Side-chain swaps in a nanobody against an archaeal TrmB-domain protein

The starting design is a 122-residue nanobody modelled against an archaeal transcription regulator TrmB N-terminal domain-containing protein.

Starting design: AVQLQASGGGFVQPGGSLRLSCAASGFTSGIVFMGWFRQAPGKEREFVSYIRRIGGKTYYEDSVKGRFTISRDNSKNTVYLQMNSLRAEDTATYYCAAHVIDLLDFRLKRYWGQGTQVTVSS

Target: MEKSVFLKEEGNTPKNRIWSFLIVHSEYDYSMKDIARFSKVGYTTLKEIWKELRLKNIVVQTRTVGKAKMFRLNLKNPVVNKFTDYYWTVVDSVVRRENNVEEQNQHGSPSIGAIPVSARHF

Predicted starting complex, target first:
Amino acid sequence: MEKSVFLKEEGNTPKNRIWSFLIVHSEYDYSMKDIARFSKVGYTTLKEIWKELRLKNIVVQTRTVGKAKMFRLNLKNPVVNKFTDYYWTVVDSVVRRENNVEEQNQHGSPSIGAIPVSARHF
Amino acid sequence: AVQLQASGGGFVQPGGSLRLSCAASGFTSGIVFMGWFRQAPGKEREFVSYIRRIGGKTYYEDSVKGRFTISRDNSKNTVYLQMNSLRAEDTATYYCAAHVIDLLDFRLKRYWGQGTQVTVSS
């Protein structure tokens, strides 16, 4: 059976889809339209969420290509780093449990059902 | 879907070395881990090693630690397994695997490549 990083009923929100995209693709920058498209979030909804993400310094503008502003996850923000670490800890835990790899450096890896509800508490 | 092409298997004497490669193609944007499993005759497929796409954190099965090294080239969507100090018990079909996160429901799905045979014998 496939494993989910977020609880399906509580984890599949536009904000969490945007967070997941930004974390998984943190090596590159993207336009807001591309982020909306890849996150399966309507552009109007993304624009409302983006106001909060910019205000909280969760995303950073990196460059402009033509008229398009490009953004990526702000890894210099300590809160972003902690949430990203948590995200990868959960993903690692699910994959390691699926692969039957014993945990070496961490105690109490979260079960798939114990994933925090969302990034909306930022 | 993700397609995985593995190569680099062969015959080698005990103490020898081999380097496996696995290139991913298709819809690679959701790949979060790539790695290797192996299956010896009459045994279940077992985890060998995996590497996180972002940050490059690595994991190894205990029996291969210190002898095998996994690495990645994200620009080519390729992972490598350098296998040193090979033993007869390393004889198996080696399978490349990729874990992909679905950005809509946050499920992790594992994709397999075809196997490549590694035979360690005098």
């Amino acid at each position: 059976m496939e494993k989910s990083v977020f609880l399906k009923e509580e984890g599949n929100t536009p904000k969490n889809r945007i967070w997941s995209f930004l974390i998984v693709h943190s090596e590159y920058d993207y336009s807001m339209k591309d982020i909306a498209r890849f996150s399966k979030v309507g552009y109007t909804t993304l624009k409302e969420i983006w106001k909060e993400l910019r205000l909280k310094n969760i995303v950073v503008q990196t460059r402009t290509v033509g008229k398009a502003k490009m953004f990526r996850l702000n890894l210099k923000n300590p809160v972003v780093n902690k949430f990203t670490d948590y995200y990868w800890t959960v993903v690692d835990s699910v994959v390691r449990r699926e692969n039957n790899v014993e945990e070496q450096n961490q105690h109490g890896s979260p079960s798939i059902g114990a994933i925090p509800v969302s990034a909306r508490h930022f | 879907a993700v397609q995985l092409q593995a190569s680099g298997g062969g015959f080698v004497q005990p103490g020898g070395s081999l380097r496996l490669s696995c290139a991913a193609s298709g819809f690679t944007s959701g790949i979060v881990f790539m790695g290797w499993f192996r299956q010896a005759p009459g045994k279940e497929r077992e985890f060998v090693s995996y590497i996180r796409r972002i940050g490059g954190k690595t994991y190894y099965e205990d029996s291969v630690k210190g002898r095998f090294t996994i690495s990645r080239d994200n620009s080519k969507n390729t992972v490598y397994l350098q296998m040193n100090s090979l033993r007869a018990e390393d004889t198996a079909t080696y399978y490349c695997a990729a874990h992909v996160i679905d950005l809509l429901d946050f499920r992790l799905k594992r994709y397999w490549g075809q196997g490549t045979q590694v035979t360690v014998s005098s």

Numbering runs sequentially along each chain and follows no antibody scheme. The binder's three loops, CDR1 to CDR3, gather around the target helix spanning Tyr87 to Asn99, and CDR3 also reaches the target's N-terminal region. All structures and binding outcomes here are computed, not measured. Each step makes a swap in the best binder so far, called the reference.

Step 1. Binder Arg52, in CDR2, lies against target Trp88 and forms a salt bridge with target Asp92. Is Arg52Tyr harmful or helpful?

Prediction: Harmful, apparently. The variant cannot be placed reliably, and losing the charge pair is a likely cause.

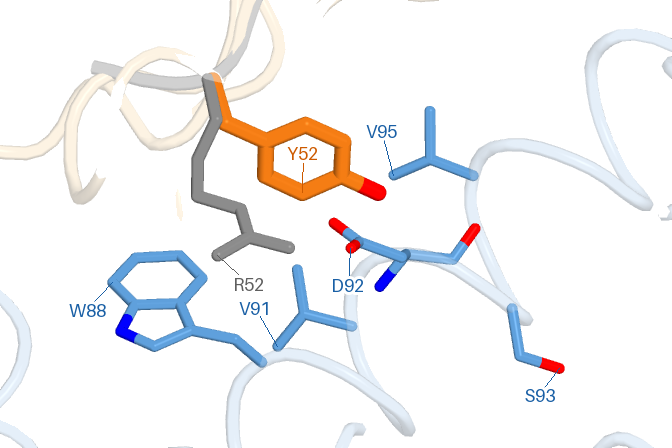
Arg52Tyr overlaid on the earlier pose, with the old side chain gray, the new one orange, and target residues including Trp88 and Asp92 blue. These views use one predicted model apiece and draw its polar contacts as dashes; the text counts only contacts that most of the models share.

Step 2. Binder Arg110, in CDR3, pairs with target Glu98 and hydrogen-bonds to target Asn99. Would Arg110Tyr outcompete the reference?

Prediction: No, plausibly it would lose. No dependable binding arrangement emerges, perhaps because a neutral ring cannot reproduce arginine's polar links.

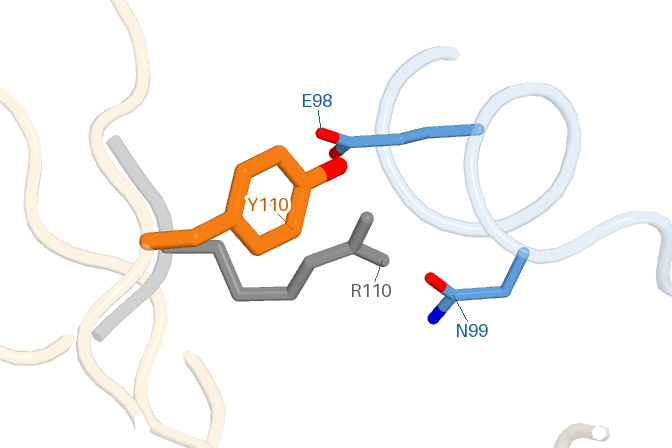
Arg110Tyr overlaid on the earlier pose, beside target Glu98 and Asn99.

Step 3. Binder Tyr50, in CDR2, rests on target Val95. If my budget covers only variants that improve binding, does Tyr50Trp qualify?

Prediction: It doesn't; expected binding goes down. The variant's placement is uncertain, and the larger ring may not fit against the helix.

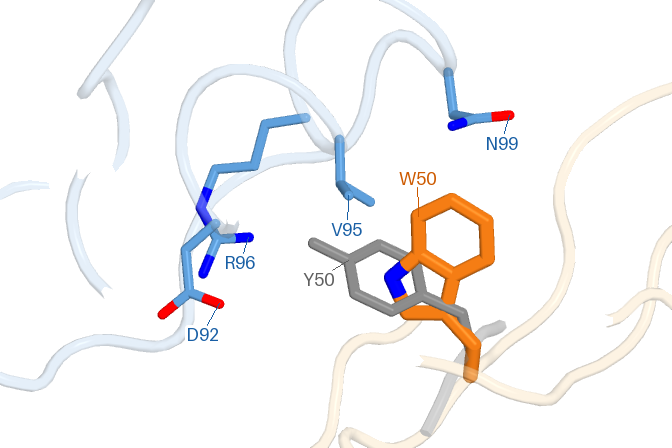
Tyr50Trp with target Asp92, Val95, Arg96 and Asn99.

Step 4. Binder Arg53, in CDR2, only grazes target Glu27. Is Arg53Lys harmful or helpful?

Prediction: Neither, apparently, so the reference stays. Lysine brushes target Val24, His25 and Glu27, while binder Phe106 loses touch with target Ser20. Such light contact probably contributes little.

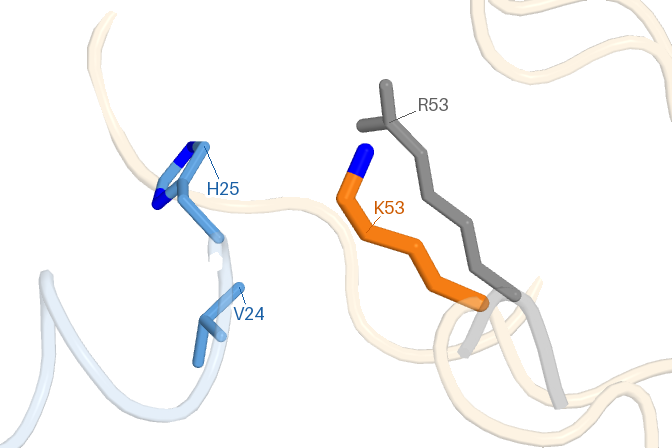
Arg53Lys with target Val24 and His25.

Step 5. Binder Ile54, in CDR2, sits against target Glu27 and Trp88. Would Ile54Arg outcompete the reference?

Prediction: No, plausibly it would lose. The modelled complex is too uncertain to read contacts from. A compact nonpolar group may suit the target's tryptophan better than a long charged one.

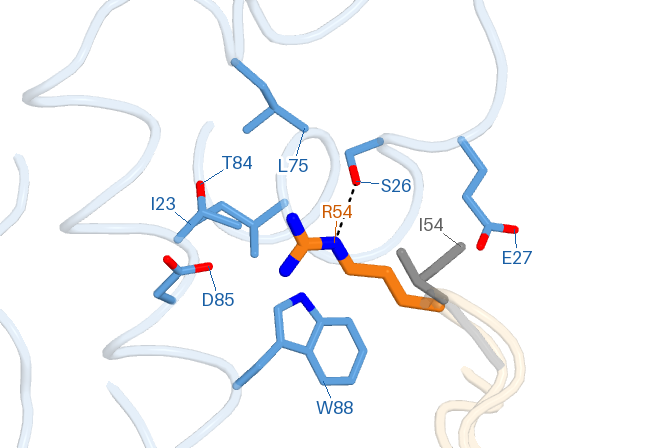
Ile54Arg with target residues including Glu27, Asp85 and Trp88.

Step 6. Binder Leu103, in CDR3, just skims target Arg17, Ser20, Phe21 and Phe38. Does Leu103Phe merit a place in a budget reserved for improvements?

Prediction: It does; computed binding rises sharply, and this becomes the reference. The ring settles against target Ser20, Phe21 and Val24, probably filling space that leucine leaves open. Other contacts rearrange, including a new salt bridge from binder Arg72 to target Glu27.

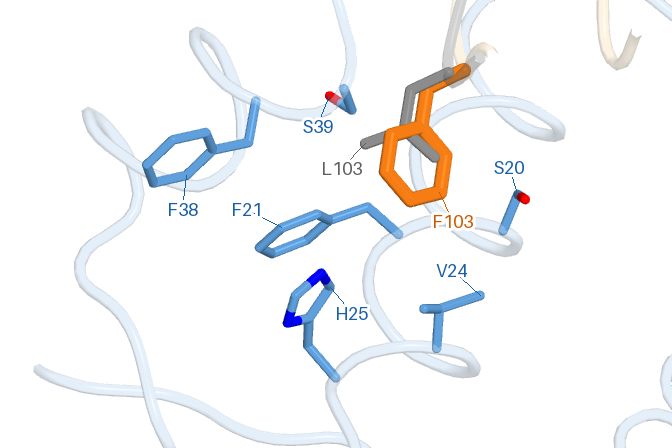
Leu103Phe with target residues including Ser20, Phe21 and Val24.

Step 7. Binder Arg110 now hydrogen-bonds to target Asn99 and the backbone of target Glu98. Is Arg110His harmful or helpful?

Prediction: Very harmful, apparently. Those bonds give way to a backbone hydrogen bond with target Glu2. Together with the tyrosine result, this suggests that the site needs arginine's reach and hydrogen-bond donors.

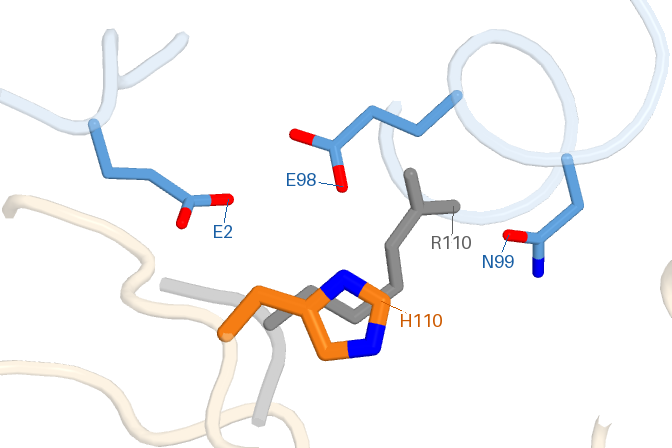
Arg110His with target Glu2, Glu98 and Asn99.

Step 8. Binder Ser29, in CDR1, hydrogen-bonds through its backbone to target His25. Would Ser29Tyr outcompete the reference?

Prediction: Yes, plausibly it would, and it is carried forward. Tyrosine lies against target His25 and Phe38, binder Phe27 joins it on that phenylalanine, and binder Gly30 takes over the backbone bond. The resulting aromatic cluster likely explains the gain.

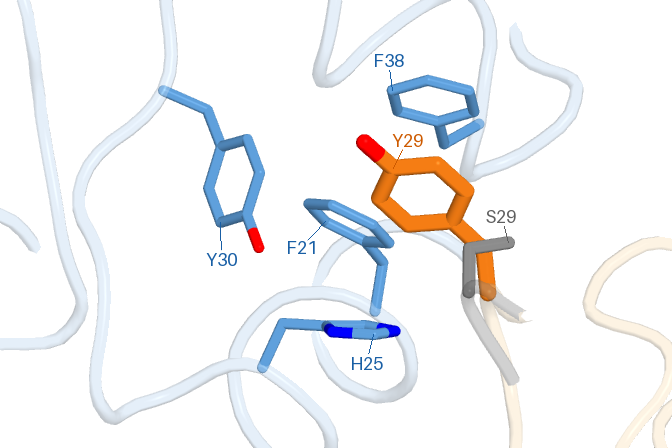
Ser29Tyr with target Phe21, His25, Tyr30 and Phe38.

Step 9. Binder Arg53 now forms a salt bridge with target Glu27. If I can afford only stronger binders, does Arg53Ala qualify?

Prediction: It doesn't; modelled binding is flat. Alanine hardly reaches the glutamate, but the binder shifts, bringing its Ile54 onto target Val24 and pairing its Arg110 with target Glu102. These gains may offset the lost bridge.

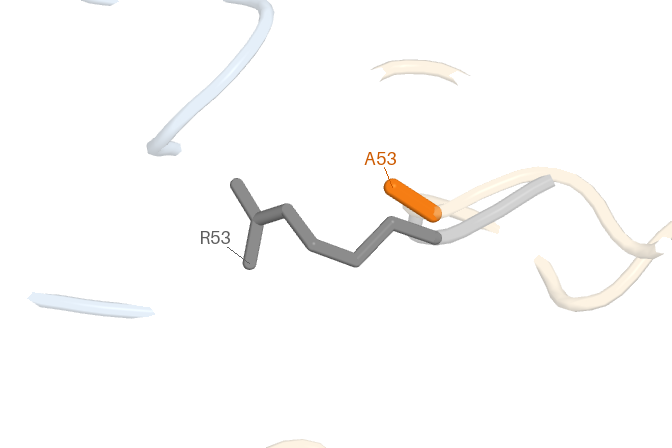
Arg53Ala with the old binder overlaid on the new pose and no target residue near enough to draw.

Step 10. Binder Phe103 touches target Ser20, Phe21, Val24, His25 and Ser39. Is Phe103Glu harmful or helpful?

Prediction: Severely harmful, apparently. Glutamate makes only glancing contact with target Phe38 and Lys40, and binder Phe27 and Gly30 lose their recently gained contacts. A charged group is probably costly to bury on this largely nonpolar patch.

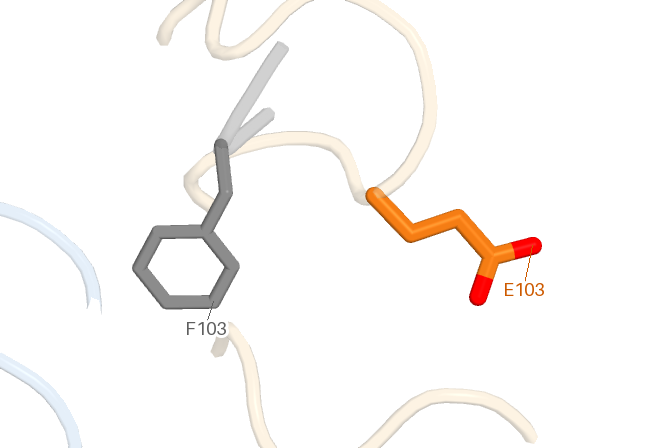
Phe103Glu with the old binder overlaid on the new pose and no target residue within drawing range.

Step 11. Binder Phe103 still covers the patch around target Phe21 and Val24. Would Phe103Trp outcompete the reference?

Prediction: No, plausibly it would lose. Tryptophan keeps target Ser20 and Phe21, reaches target Lys40 and hydrogen-bonds to the backbone of target Phe38. However, it leaves target Val24, and binder Leu104 loses the lysine. Shape seems to matter more than size.

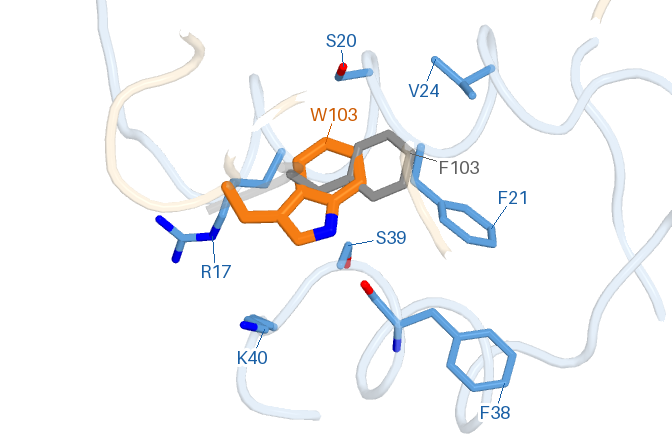
Phe103Trp with target residues including Phe21, Val24, Phe38 and Lys40.

Step 12. Binder Arg107, in CDR3, lies alongside target Lys3. With funds only for improved binding, should I include Arg107Asp?

Prediction: No; expected binding goes down. Aspartate keeps that contact and adds salt bridges to target Lys3 and Lys8, so the contacts do not explain the decline.

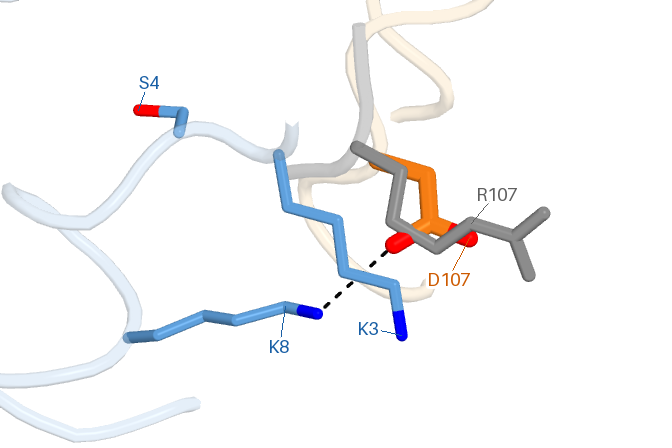
Arg107Asp with target Lys3, Ser4 and Lys8.

Step 13. Binder Thr58, in CDR2, touches target Gln106. Is Thr58Asn harmful or helpful?

Prediction: Neither, apparently, and threonine stays. Asparagine finds no consistent partner, which suggests that the original contact is dispensable.

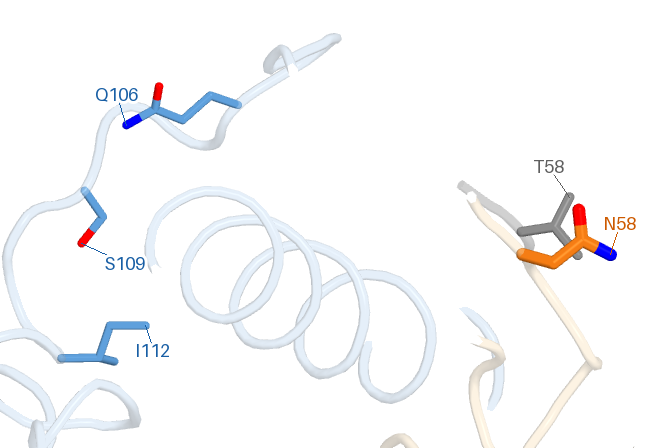
Thr58Asn with target Gln106, Ser109 and Ile112.

Step 14. Binder Phe33, in CDR1, leans on target Asp92 and Val95. Would Phe33Ile outcompete the reference?

Prediction: Plausibly not; they look evenly matched, so the reference holds. Isoleucine meets target Val91 and Val95, suggesting that nonpolar bulk serves here with or without a ring.

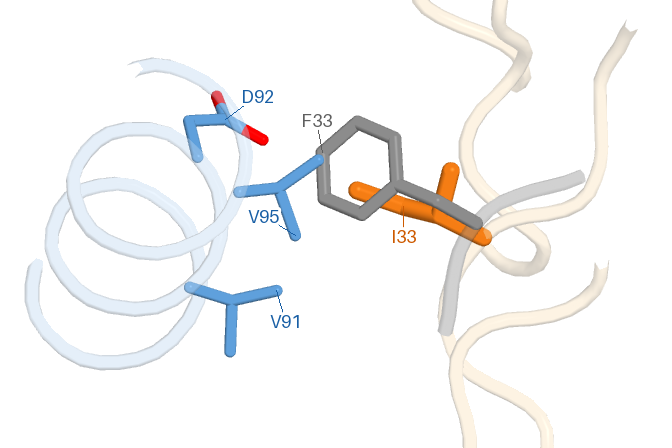
Phe33Ile with target Val91, Asp92 and Val95.

Step 15. Binder Phe106, in CDR3, nestles among target Phe6, Leu7, Asn12, Asn16, Arg17 and Ser20. If I pay only for gains in binding, does Phe106Leu qualify?

Prediction: It qualifies; computed binding goes up, making this the reference. Leucine keeps target Phe6, Asn12, Asn16 and Arg17 and forms a backbone-to-backbone hydrogen bond with target Val5, which binder Ile101 also touches again. The smaller side chain may let the backbones meet more easily.

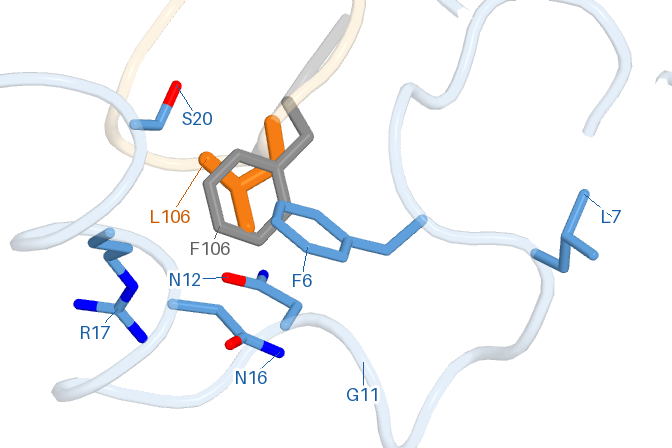
Phe106Leu with target residues including Phe6, Asn12, Asn16 and Arg17.

Step 16. Binder Leu106 occupies that pocket, with its backbone bonded to target Val5. Is Leu106Tyr harmful or helpful?

Prediction: Very harmful, apparently. Tyrosine hydrogen-bonds to the backbone of target Asn16 and Arg17 but gives up the valine bond, and binder Phe37 and Tyr50 lose target Asn99. The longer side chain may disturb how the binder seats.

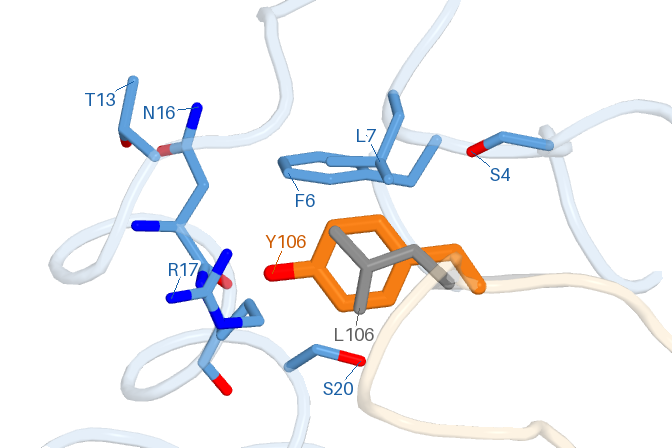
Leu106Tyr with target residues including Phe6, Asn16, Arg17 and Ser20.

Step 17. Binder Arg52 still rests on target Trp88 and pairs with target Asp92. Would Arg52Lys outcompete the reference?

Prediction: No, plausibly it would lose by a wide margin. Lysine keeps the salt bridge but not the tryptophan contact. The binder shifts, and its Tyr29 and Gly30 leave target His25. Since tyrosine also fares poorly, the site probably needs both arginine's charge and its flat guanidinium group.

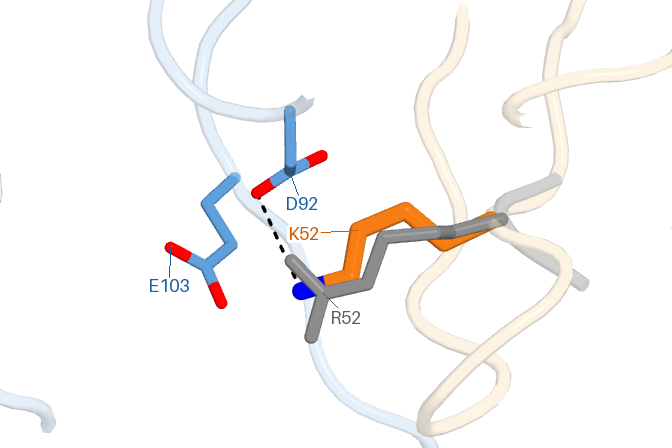
Arg52Lys with the old binder overlaid on the new pose, beside target Asp92 and Glu103.

The best design in the series is Ser29Tyr+Leu103Phe+Phe106Leu, predicted to bind far better than the start, with a confidently modelled interface.

Final design: AVQLQASGGGFVQPGGSLRLSCAASGFTYGIVFMGWFRQAPGKEREFVSYIRRIGGKTYYEDSVKGRFTISRDNSKNTVYLQMNSLRAEDTATYYCAAHVIDFLDLRLKRYWGQGTQVTVSS

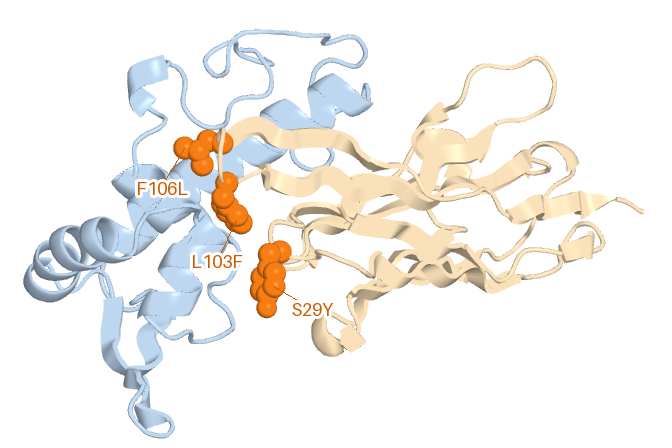
The whole final complex, with the target pale blue, the binder pale orange and side chains that differ from the start as orange spheres.

The predictions favor a binder with well-fitted rings on the target patch formed by Phe21, Val24, His25 and Phe38: phenylalanine at binder position 103 and tyrosine at 29. At binder position 106 they prefer leucine to either ring tried, with its backbone bonded to target Val5. Along the target helix they favor arginine at binder position 52, against target Trp88 and Asp92, and at 110, against target Glu98 and Asn99. Binder Tyr50, Ile54 and Arg107 are best retained, though each faces only one alternative, while binder positions 33, 53 and 58 tolerate the swaps tried.

On the binder, the predictions argue against replacing Arg52 or Arg110, putting charge at 54 or 103, reversing it at 107, and using oversized rings at 50, 103 or 106. A new salt bridge or hydrogen bond does not by itself mean better predicted binding, so judge each swap by what happens across the whole interface.